The starting design was a 116-residue nanobody (VHH) that had no well-defined position on its target, a DUF1652 domain-containing protein. All structures and outcomes described here were predicted by computation, and none was measured in an experiment.

Target sequence, possibly one domain of the protein: MISIIELNRIMAVGFLPLSCDCSLNSDGSLRISVFEPASGRVDLLLTRVSPQGLDSIRSISNLIGELRTEIKAGRRGFAAVG

Starting nanobody: QVQLVESGGGLVQPGGRLRLSCAASGFTFSPTAMQWYRQSPGTERELVAAIKKYLIDPDYGDSVKGRFTISRDNAKTTVYLEMNSLKPEDTATYYCSARSGGVDYWGRGTQVTVSS

Here is the predicted structure of the unmutated complex.
């Protein structure tokens, strides 16, 4: 698996102008938060994301695309909560 | 052509069990989410359970946590909803939903009626 530092860097760029915060949980899963930095509005919070297969820029870009689709869908009351 | 076909609904007594199935076909890309929603007359559809490819844990509506279990057959594009300890409040049309290529697809629904 790519390092959490590199993952954070790739995710941060991929979500601009939104901010993205990625961290490792004690069980090895990922916590991912995507938020609007000026207001602090959280657009997506996932508390246990699978790290499996996140070992290349391509696989991480695919994840970014999936998560951007979730945000754009505007799933009020149905939003993914990790 | 995308198709989602729900089955397994019916009439059951309170405290009973049902297993719903949703067979999905025709997707160009493998679905990234498979979900169950339900709707009673005069209400909005509500999420019952979801499996999303990037999440470790399934997501459940608060009213069904601990009673319902969503699962997926990895060899088939089929998703299940195991419903236990059924209550009259669970009476609704249950819809299967799948997300593929950024689009949400819906089945026709299957009726579940919980009544003594």
């Amino acid at each position: 698996m790519i390092s959490i530092i590199e993952l954070n860097r790739i995710m941060a760029v991929g979500f601009l102008p939104l901010s993205c915060d990625c961290s490792l949980n004690s069980d090895g899963s990922l916590r991912i938060s995507v938020f609007e930095p000026a207001s602090g509005r959280v657009d997506l919070l996932l508390t246990r994301v699978s790290p499996q297969g996140l070992d290349s820029i391509r696989s991480i870009s695919n994840l970014i695309g999936e998560l951007r689709t979730e945000i754009k869908a505007g799933r009020r009351g149905f939003a993914a909560v990790g | 052509q995308v198709q989602l076909v729900e089955s397994g609904g019916g009439l059951v007594q309170p405290g009973g069990r049902l297993r719903l199935s949703c067979a999905a076909s025709g997707f160009t890309f493998s679905p990234t989410a498979m979900q169950w929603y339900r709707q009673s007359p005069g209400t909005e559809r509500e999420l019952v359970a979801a499996i999303k490819k990037y999440l470790i844990d399934p997501d459940y509506g608060d009213s069904v946590k601990g009673r319902f279990t969503i699962s997926r057959d990895n060899a088939k594009t089929t998703v299940y909803l195991e419903m236990n300890s059924l209550k009259p409040e669970d009476t609704a049309t249950y819809y299967c939903s799948a997300r593929s290529g950024g689009v949400d697809y819906w089945g026709r629904g299957t009726q579940v009626t919980v009544s003594s």

Numbering is sequential along each chain and follows no antibody scheme. Residues belong to the nanobody unless identified as the target's.

## Candidate 1

The first candidate combined L55Y in CDR2 with R99Y and D104S in CDR3, positions with no assignable contacts. It was expected to be a weaker binder than the start, which remained the running best. Adding aromatic rings and removing charges produced no reliable pose, and the mutations' effects could not be separated.

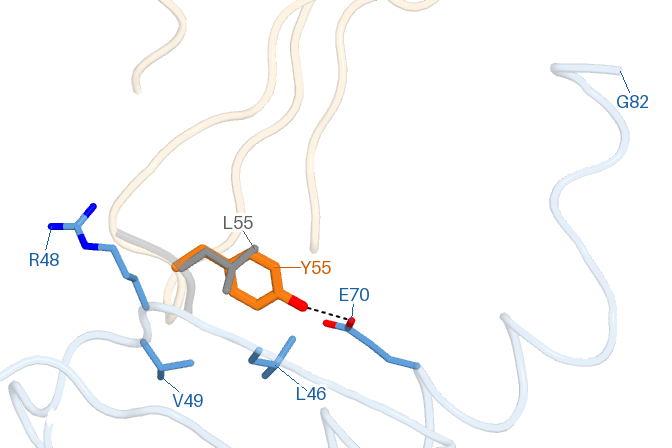
L55Y is shown with the old side chain in gray, the new one in orange, and target residues including Leu46, Arg48 and Val49 in blue. Dashes in these pictures mark polar contacts in a single prediction; the discussion ignores those that don't recur across predictions.

## Candidate 2

Y54R replaced a CDR2 tyrosine, whose partners were unknown, with a positively charged arginine. A weaker binder than the start was expected. The nanobody's placement stayed uncertain, so contacts offered no explanation.

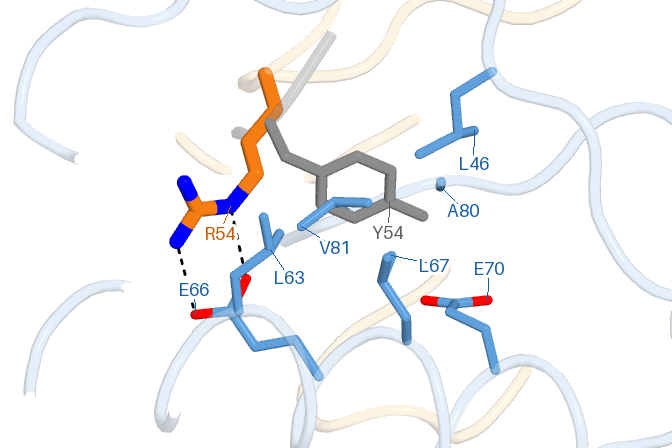
Y54R is shown with target Leu63, Glu66 and Glu70.

## Candidate 3

L55V exchanged a CDR2 leucine without established contacts for the shorter, beta-branched valine. This candidate was expected to bind more weakly than the start. No dependable pose emerged to show why.

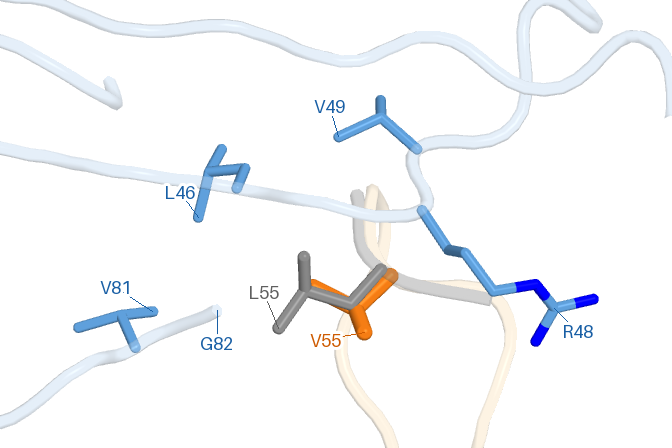
L55V is drawn with target Leu46, Arg48 and Val49.

## Candidate 4

In CDR1, T32R put a long, charged side chain in place of a small threonine with no known partner. The prediction was for a weaker binder than the start, and the interface remained unresolved.

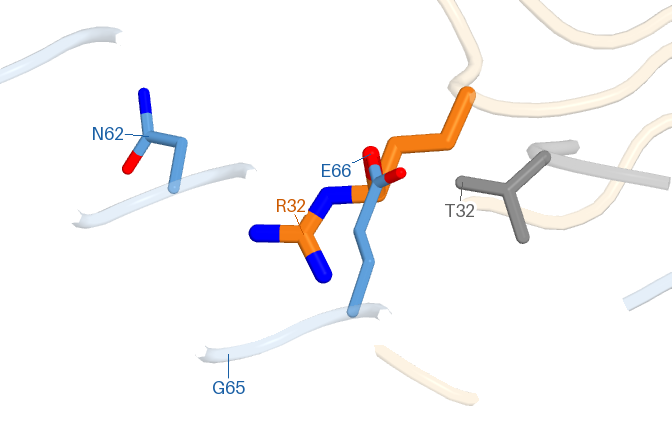
T32R appears with target Asn62, Gly65 and Glu66.

## Candidate 5

D57N removed the charge of a CDR2 aspartate, whose contacts were undefined, while roughly preserving its shape. The result was expected to be a weaker binder. The charge may have been useful, although no trustworthy pose supported that inference.

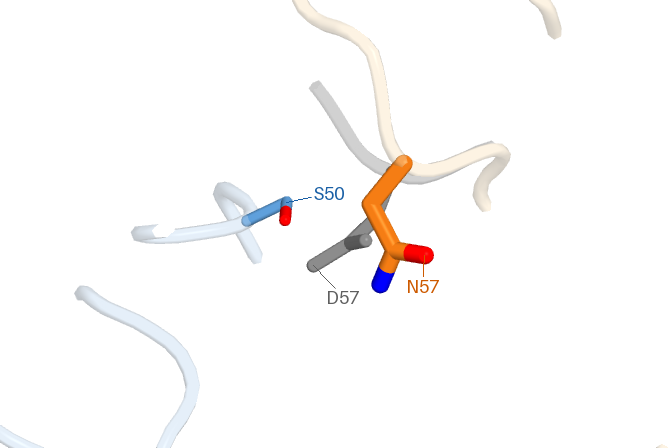
D57N is shown with target Ser50, the old binder overlaid on the new pose.

## Candidate 6

Y54F removed the hydroxyl of Tyr54, which still had no identifiable partner. Binding was expected to be weaker than for the start. Neither phenylalanine nor arginine had improved on tyrosine in this background, for reasons the unsettled structures could not reveal.

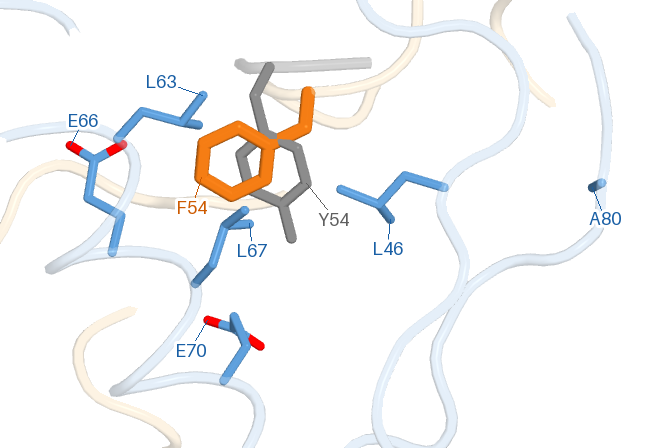
Y54F is drawn with target Leu63, Glu66 and Leu67.

## Candidate 7

D57L made position 57 hydrophobic, again with no contacts known for the aspartate. The candidate was expected to be a weaker binder, leaving the start as the running best. It had no clear pose, but like D57N it suggested some value in the acidic group.

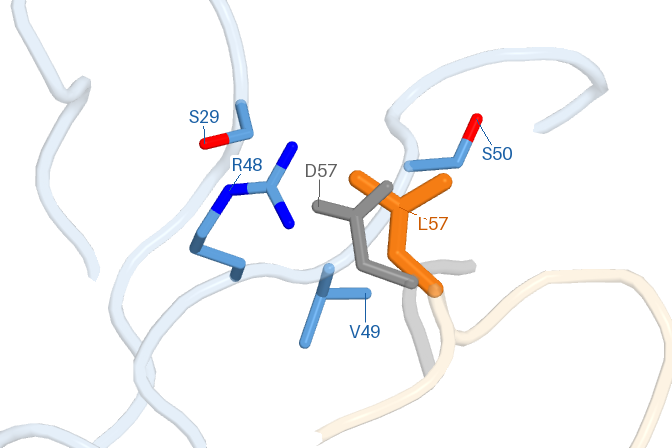
D57L is shown with target Arg48, Val49 and Ser50, the old binder overlaid on the new pose.

## Candidate 8

K52Y replaced a CDR2 lysine of undetermined contacts with tyrosine. This candidate was expected to be a stronger binder and became the running best. The nanobody now took a defined position, with Tyr52 against target Phe78. An aromatic ring probably suited this hydrophobic loop residue better than a flexible, charged side chain did.

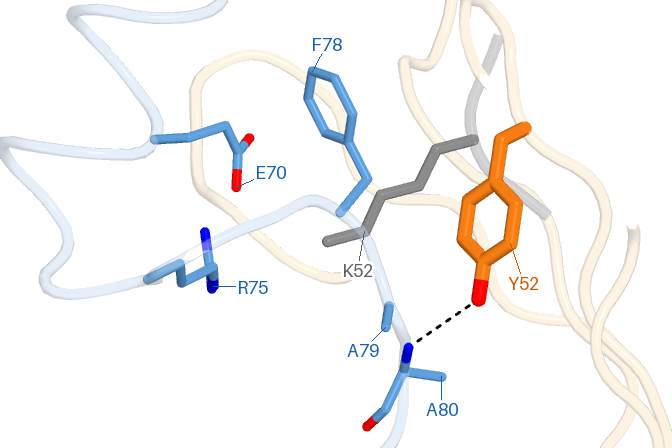
K52Y appears with target Phe78, Ala79 and Ala80.

## Candidate 9

With K52Y retained, T32L altered a threonine that rested against target Glu66 and Phe78. A stronger binder was expected, and the mutation was carried forward.

Leu32 kept those contacts and also reached target Glu70. In CDR3, Arg99 gained a hydrogen bond to the backbone of target Gly77, and the Gly102 backbone gained one to target Glu70. The larger side chain may have filled more of the space between the target's helix and its Phe78 loop.

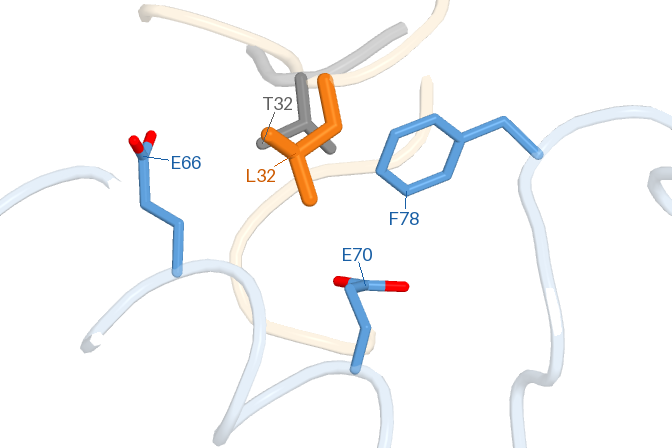
T32L is shown with target Glu66, Glu70 and Phe78.

## Candidate 10

L32T, Y54R and I56V were made together. Leu32 had touched target Glu66, Glu70 and Phe78. Tyr54 had lain against target Leu63 and Glu66, hydrogen bonding to the latter, while Ile56 had run along target Arg48, Val49 and Ser50. The backbones of Tyr54 and Ile56 had been hydrogen bonded to those of target Ser50 and Arg48, respectively.

The candidate was expected to be a far weaker binder than the running best, and its pose became uncertain. Shorter side chains at 32 and 56 may have loosened the packing, but no single mutation could be blamed.

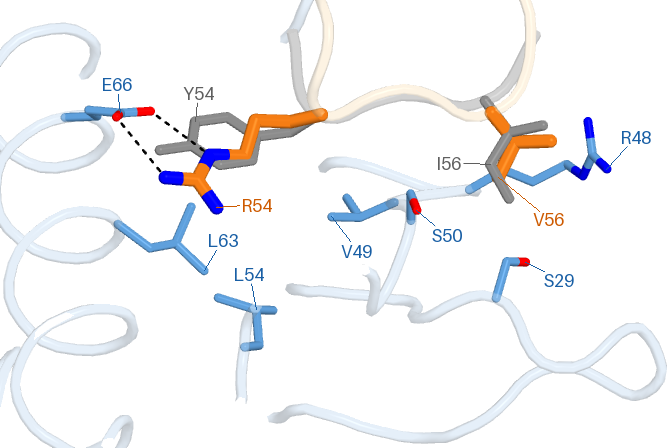
Y54R and I56V are drawn with target Arg48, Val49, Ser50, Leu63 and Glu66.

## Candidate 11

Y54R alone replaced the tyrosine that contacted target Ser50, Leu63 and Glu66. It was expected to be a comparable binder, and the running best stood.

Arg54 preserved the backbone bond to target Ser50, lay against target Leu63 and Phe78, and formed a salt bridge with target Glu66. Leu55 met target Val49, and Arg99 paired with target Glu70, but the CDR3 hydrogen bonds gained in candidate 9 disappeared. Gains and losses plausibly cancelled. The same mutation had been unfavorable in the starting design, so its effect depended on the background.

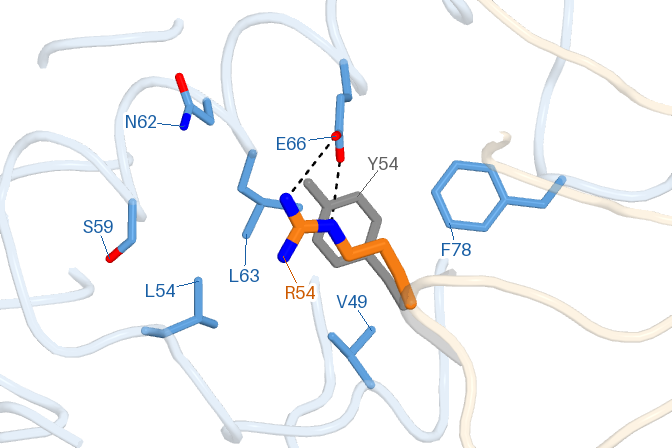
Y54R appears with target Leu63, Glu66 and Phe78.

## Candidate 12

D57E lengthened an aspartate that sat against target Arg48 in a salt bridge. The candidate was expected to be a weaker binder. Glu57 only grazed that arginine, and Ile56 lost its packing with target Arg48 and Val49 while meeting target Ser29. Leu55 picked up target Val49. Because the charge was unchanged, the extra methylene probably spoiled the geometry of the ion pair.

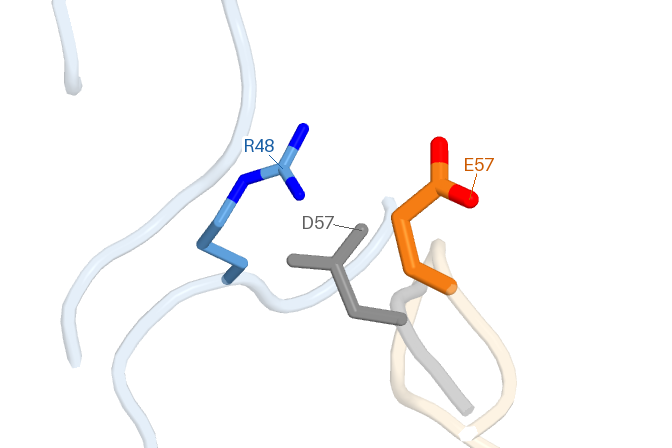
D57E is shown with target Arg48.

## Candidate 13

L32N substituted a polar residue of similar size for the leucine touching target Glu66, Glu70 and Phe78. Weaker binding was expected. Asn32 hydrogen bonded to target Glu70 and still touched target Phe78, but its contact with target Glu66 was gone, as were the CDR3 bonds to target Gly77 and Glu70. The new bond apparently did not repay these losses and the cost of stripping water from an amide.

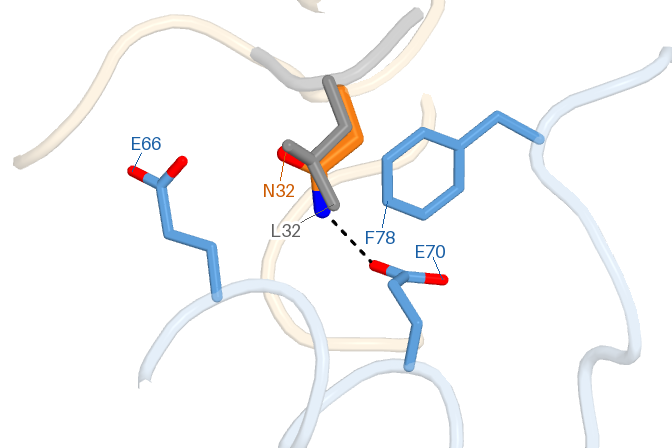
L32N is drawn with target Glu66, Glu70 and Phe78.

## Candidate 14

This candidate carried L32S, K53R and I56E. Leu32 had spanned the target's helix and Phe78, Lys53 had formed a salt bridge with target Glu66, and Ile56 had covered target Arg48 through Ser50. A much weaker binder was expected, and no reliable pose survived. Replacing hydrophobic side chains with polar ones was a plausible cause, although the individual contributions were unknown.

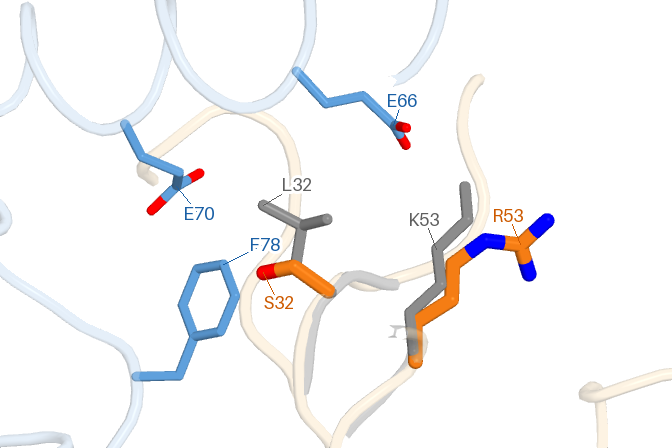
L32S and K53R are shown with target Glu66, Glu70 and Phe78, the candidate overlaid on the earlier pose.

## Candidate 15

F29S in CDR1 was combined with L32T and Y54R. Phe29 had made no persistent contact with the target. Leu32 had touched target Glu66, Glu70 and Phe78, and Tyr54 had engaged target Ser50, Leu63 and Glu66. The candidate was expected to be a far stronger binder, and all three mutations entered the running best.

Ser29 likewise had no lasting partner, Thr32 rested on target Glu66 and Phe78, and Arg54 repeated its contacts from candidate 11. Lys53 gained packing with target Glu66, and Leu55 with target Ala79. Asp57 lost its packing with target Arg48 but kept the salt bridge, and the CDR3 bonds to target Gly77 and Glu70 were lost.

These contacts did not readily explain so large a gain. Candidate 10 had shared L32T and Y54R, so the contrast between the two lay in gaining Ser29, keeping Ile56, or both. Ser29 might have acted indirectly on the shape of CDR1, but F29S was never tested alone.

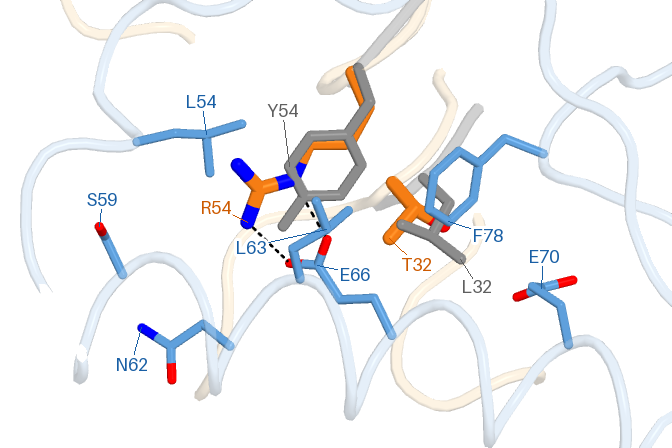
Y54R and L32T appear with target Leu63, Glu66, Glu70 and Phe78.

## Candidate 16

Y52M, I56L and D59E all fell in CDR2. Tyr52 had lain against target Phe78 and Ala79 and hydrogen bonded to the backbone of target Ala80. Ile56 had lined target Arg48 through Ser50, and Asp59 had touched target Val81.

The combination was expected to be a far weaker binder and could no longer be placed with confidence. Methionine lacks the ring and hydroxyl of tyrosine, which may have mattered, as may the altered branching at 56 or the added length at 59.

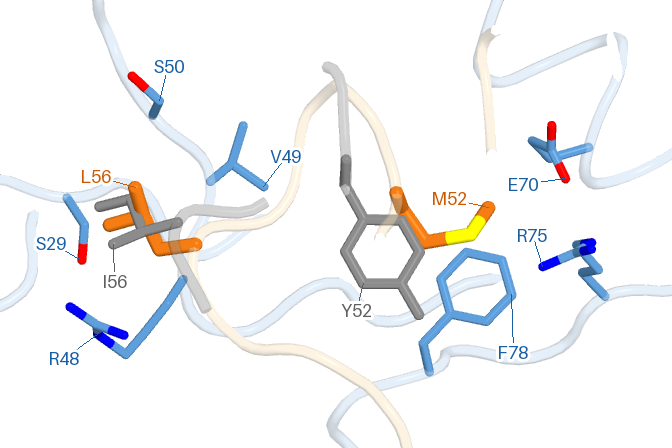
I56L and Y52M are drawn with target Arg48, Val49, Ser50 and Phe78.

## Candidate 17

D57L, R99L and G102M were introduced together. Asp57 had formed a salt bridge with target Arg48, Arg99 had leaned on target Arg75 despite their like charges, and the Gly102 backbone had hydrogen bonded to that same target arginine.

The expectation was a much weaker binder, and no definite pose remained. Any relief of repulsion at 99 was perhaps outweighed by losing the salt bridge, the arginine's packing or glycine's backbone freedom.

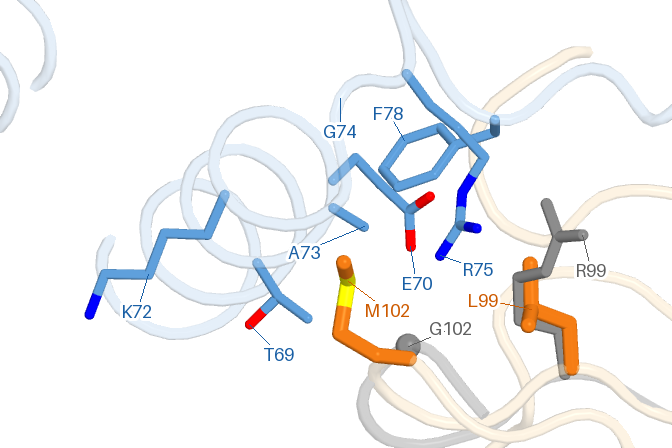
R99L and G102M are shown with target Glu70, Arg75 and Phe78, the candidate overlaid on the earlier pose.

## Candidate 18

L55G removed a side chain that had nestled among target Leu46, Phe78 and Ala79. This candidate was expected to be a far weaker binder and was not kept. Its placement became uncertain, probably because glycine left a hydrophobic gap and made CDR2 more flexible. Valine, and tyrosine in combination, had also fared worse in the starting design, consistent with a preference for leucine's size and shape.

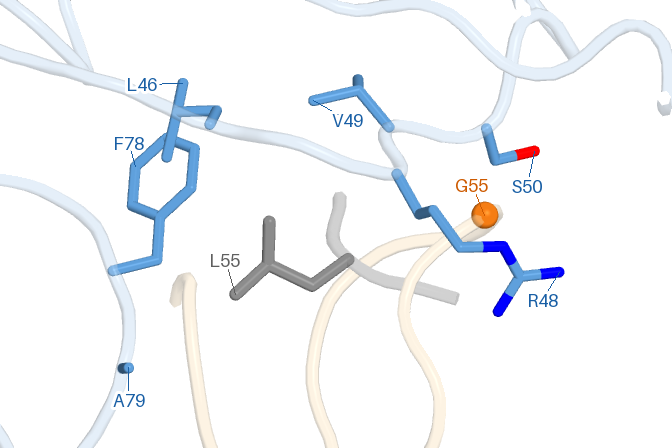
L55G is shown with target Leu46, Phe78 and Ala79, the candidate overlaid on the earlier pose.

## Overall result

Candidate 15 was the best design and was expected to be a far stronger binder than the start, with a confidently modelled interface. It differed from the start by F29S, K52Y and Y54R, position 32 having returned to threonine.

Final nanobody: QVQLVESGGGLVQPGGRLRLSCAASGFTSSPTAMQWYRQSPGTERELVAAIYKRLIDPDYGDSVKGRFTISRDNAKTTVYLEMNSLKPEDTATYYCSARSGGVDYWGRGTQVTVSS

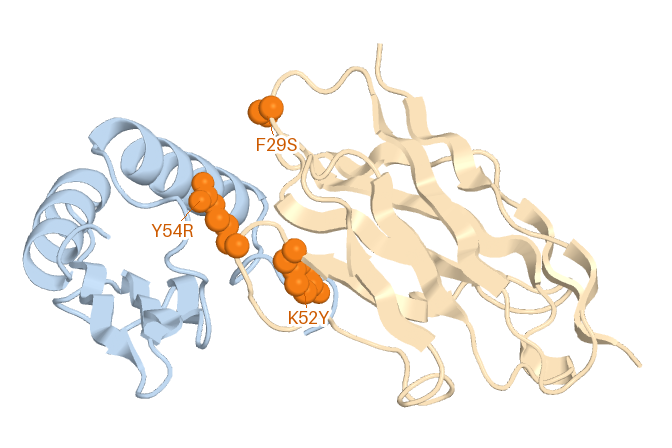
The whole final complex is shown with the target in pale blue, the nanobody in pale orange, and the side chains changed from the start as orange spheres.

The predictions favored an interface carried mainly by CDR2. An aromatic Tyr52 and an aliphatic Leu55 covered the hydrophobic loop around target Phe78 and Ala79, supported by Gln35 and Leu47 on target Ala80 and Asp59 on target Val81. The backbones of Arg54 and Ile56 paired with those of target Ser50 and Arg48, with the isoleucine side chain packed alongside. Complementary charges flanked this core: Lys53 and Arg54 faced target Glu66 on the helix, and the short Asp57 faced target Arg48. CDR3 added contacts with target Arg75.

Preferences at 32 and 54 depended on context, with leucine favored at 32 as a single mutation but threonine accompanying Ser29 and Arg54 in the best design. The predictions argued against shrinking Leu55, lengthening or neutralizing Asp57, and placing asparagine at 32. Less directly, because the evidence came from combined mutations, they also argued against replacing Ile56, even with valine or leucine.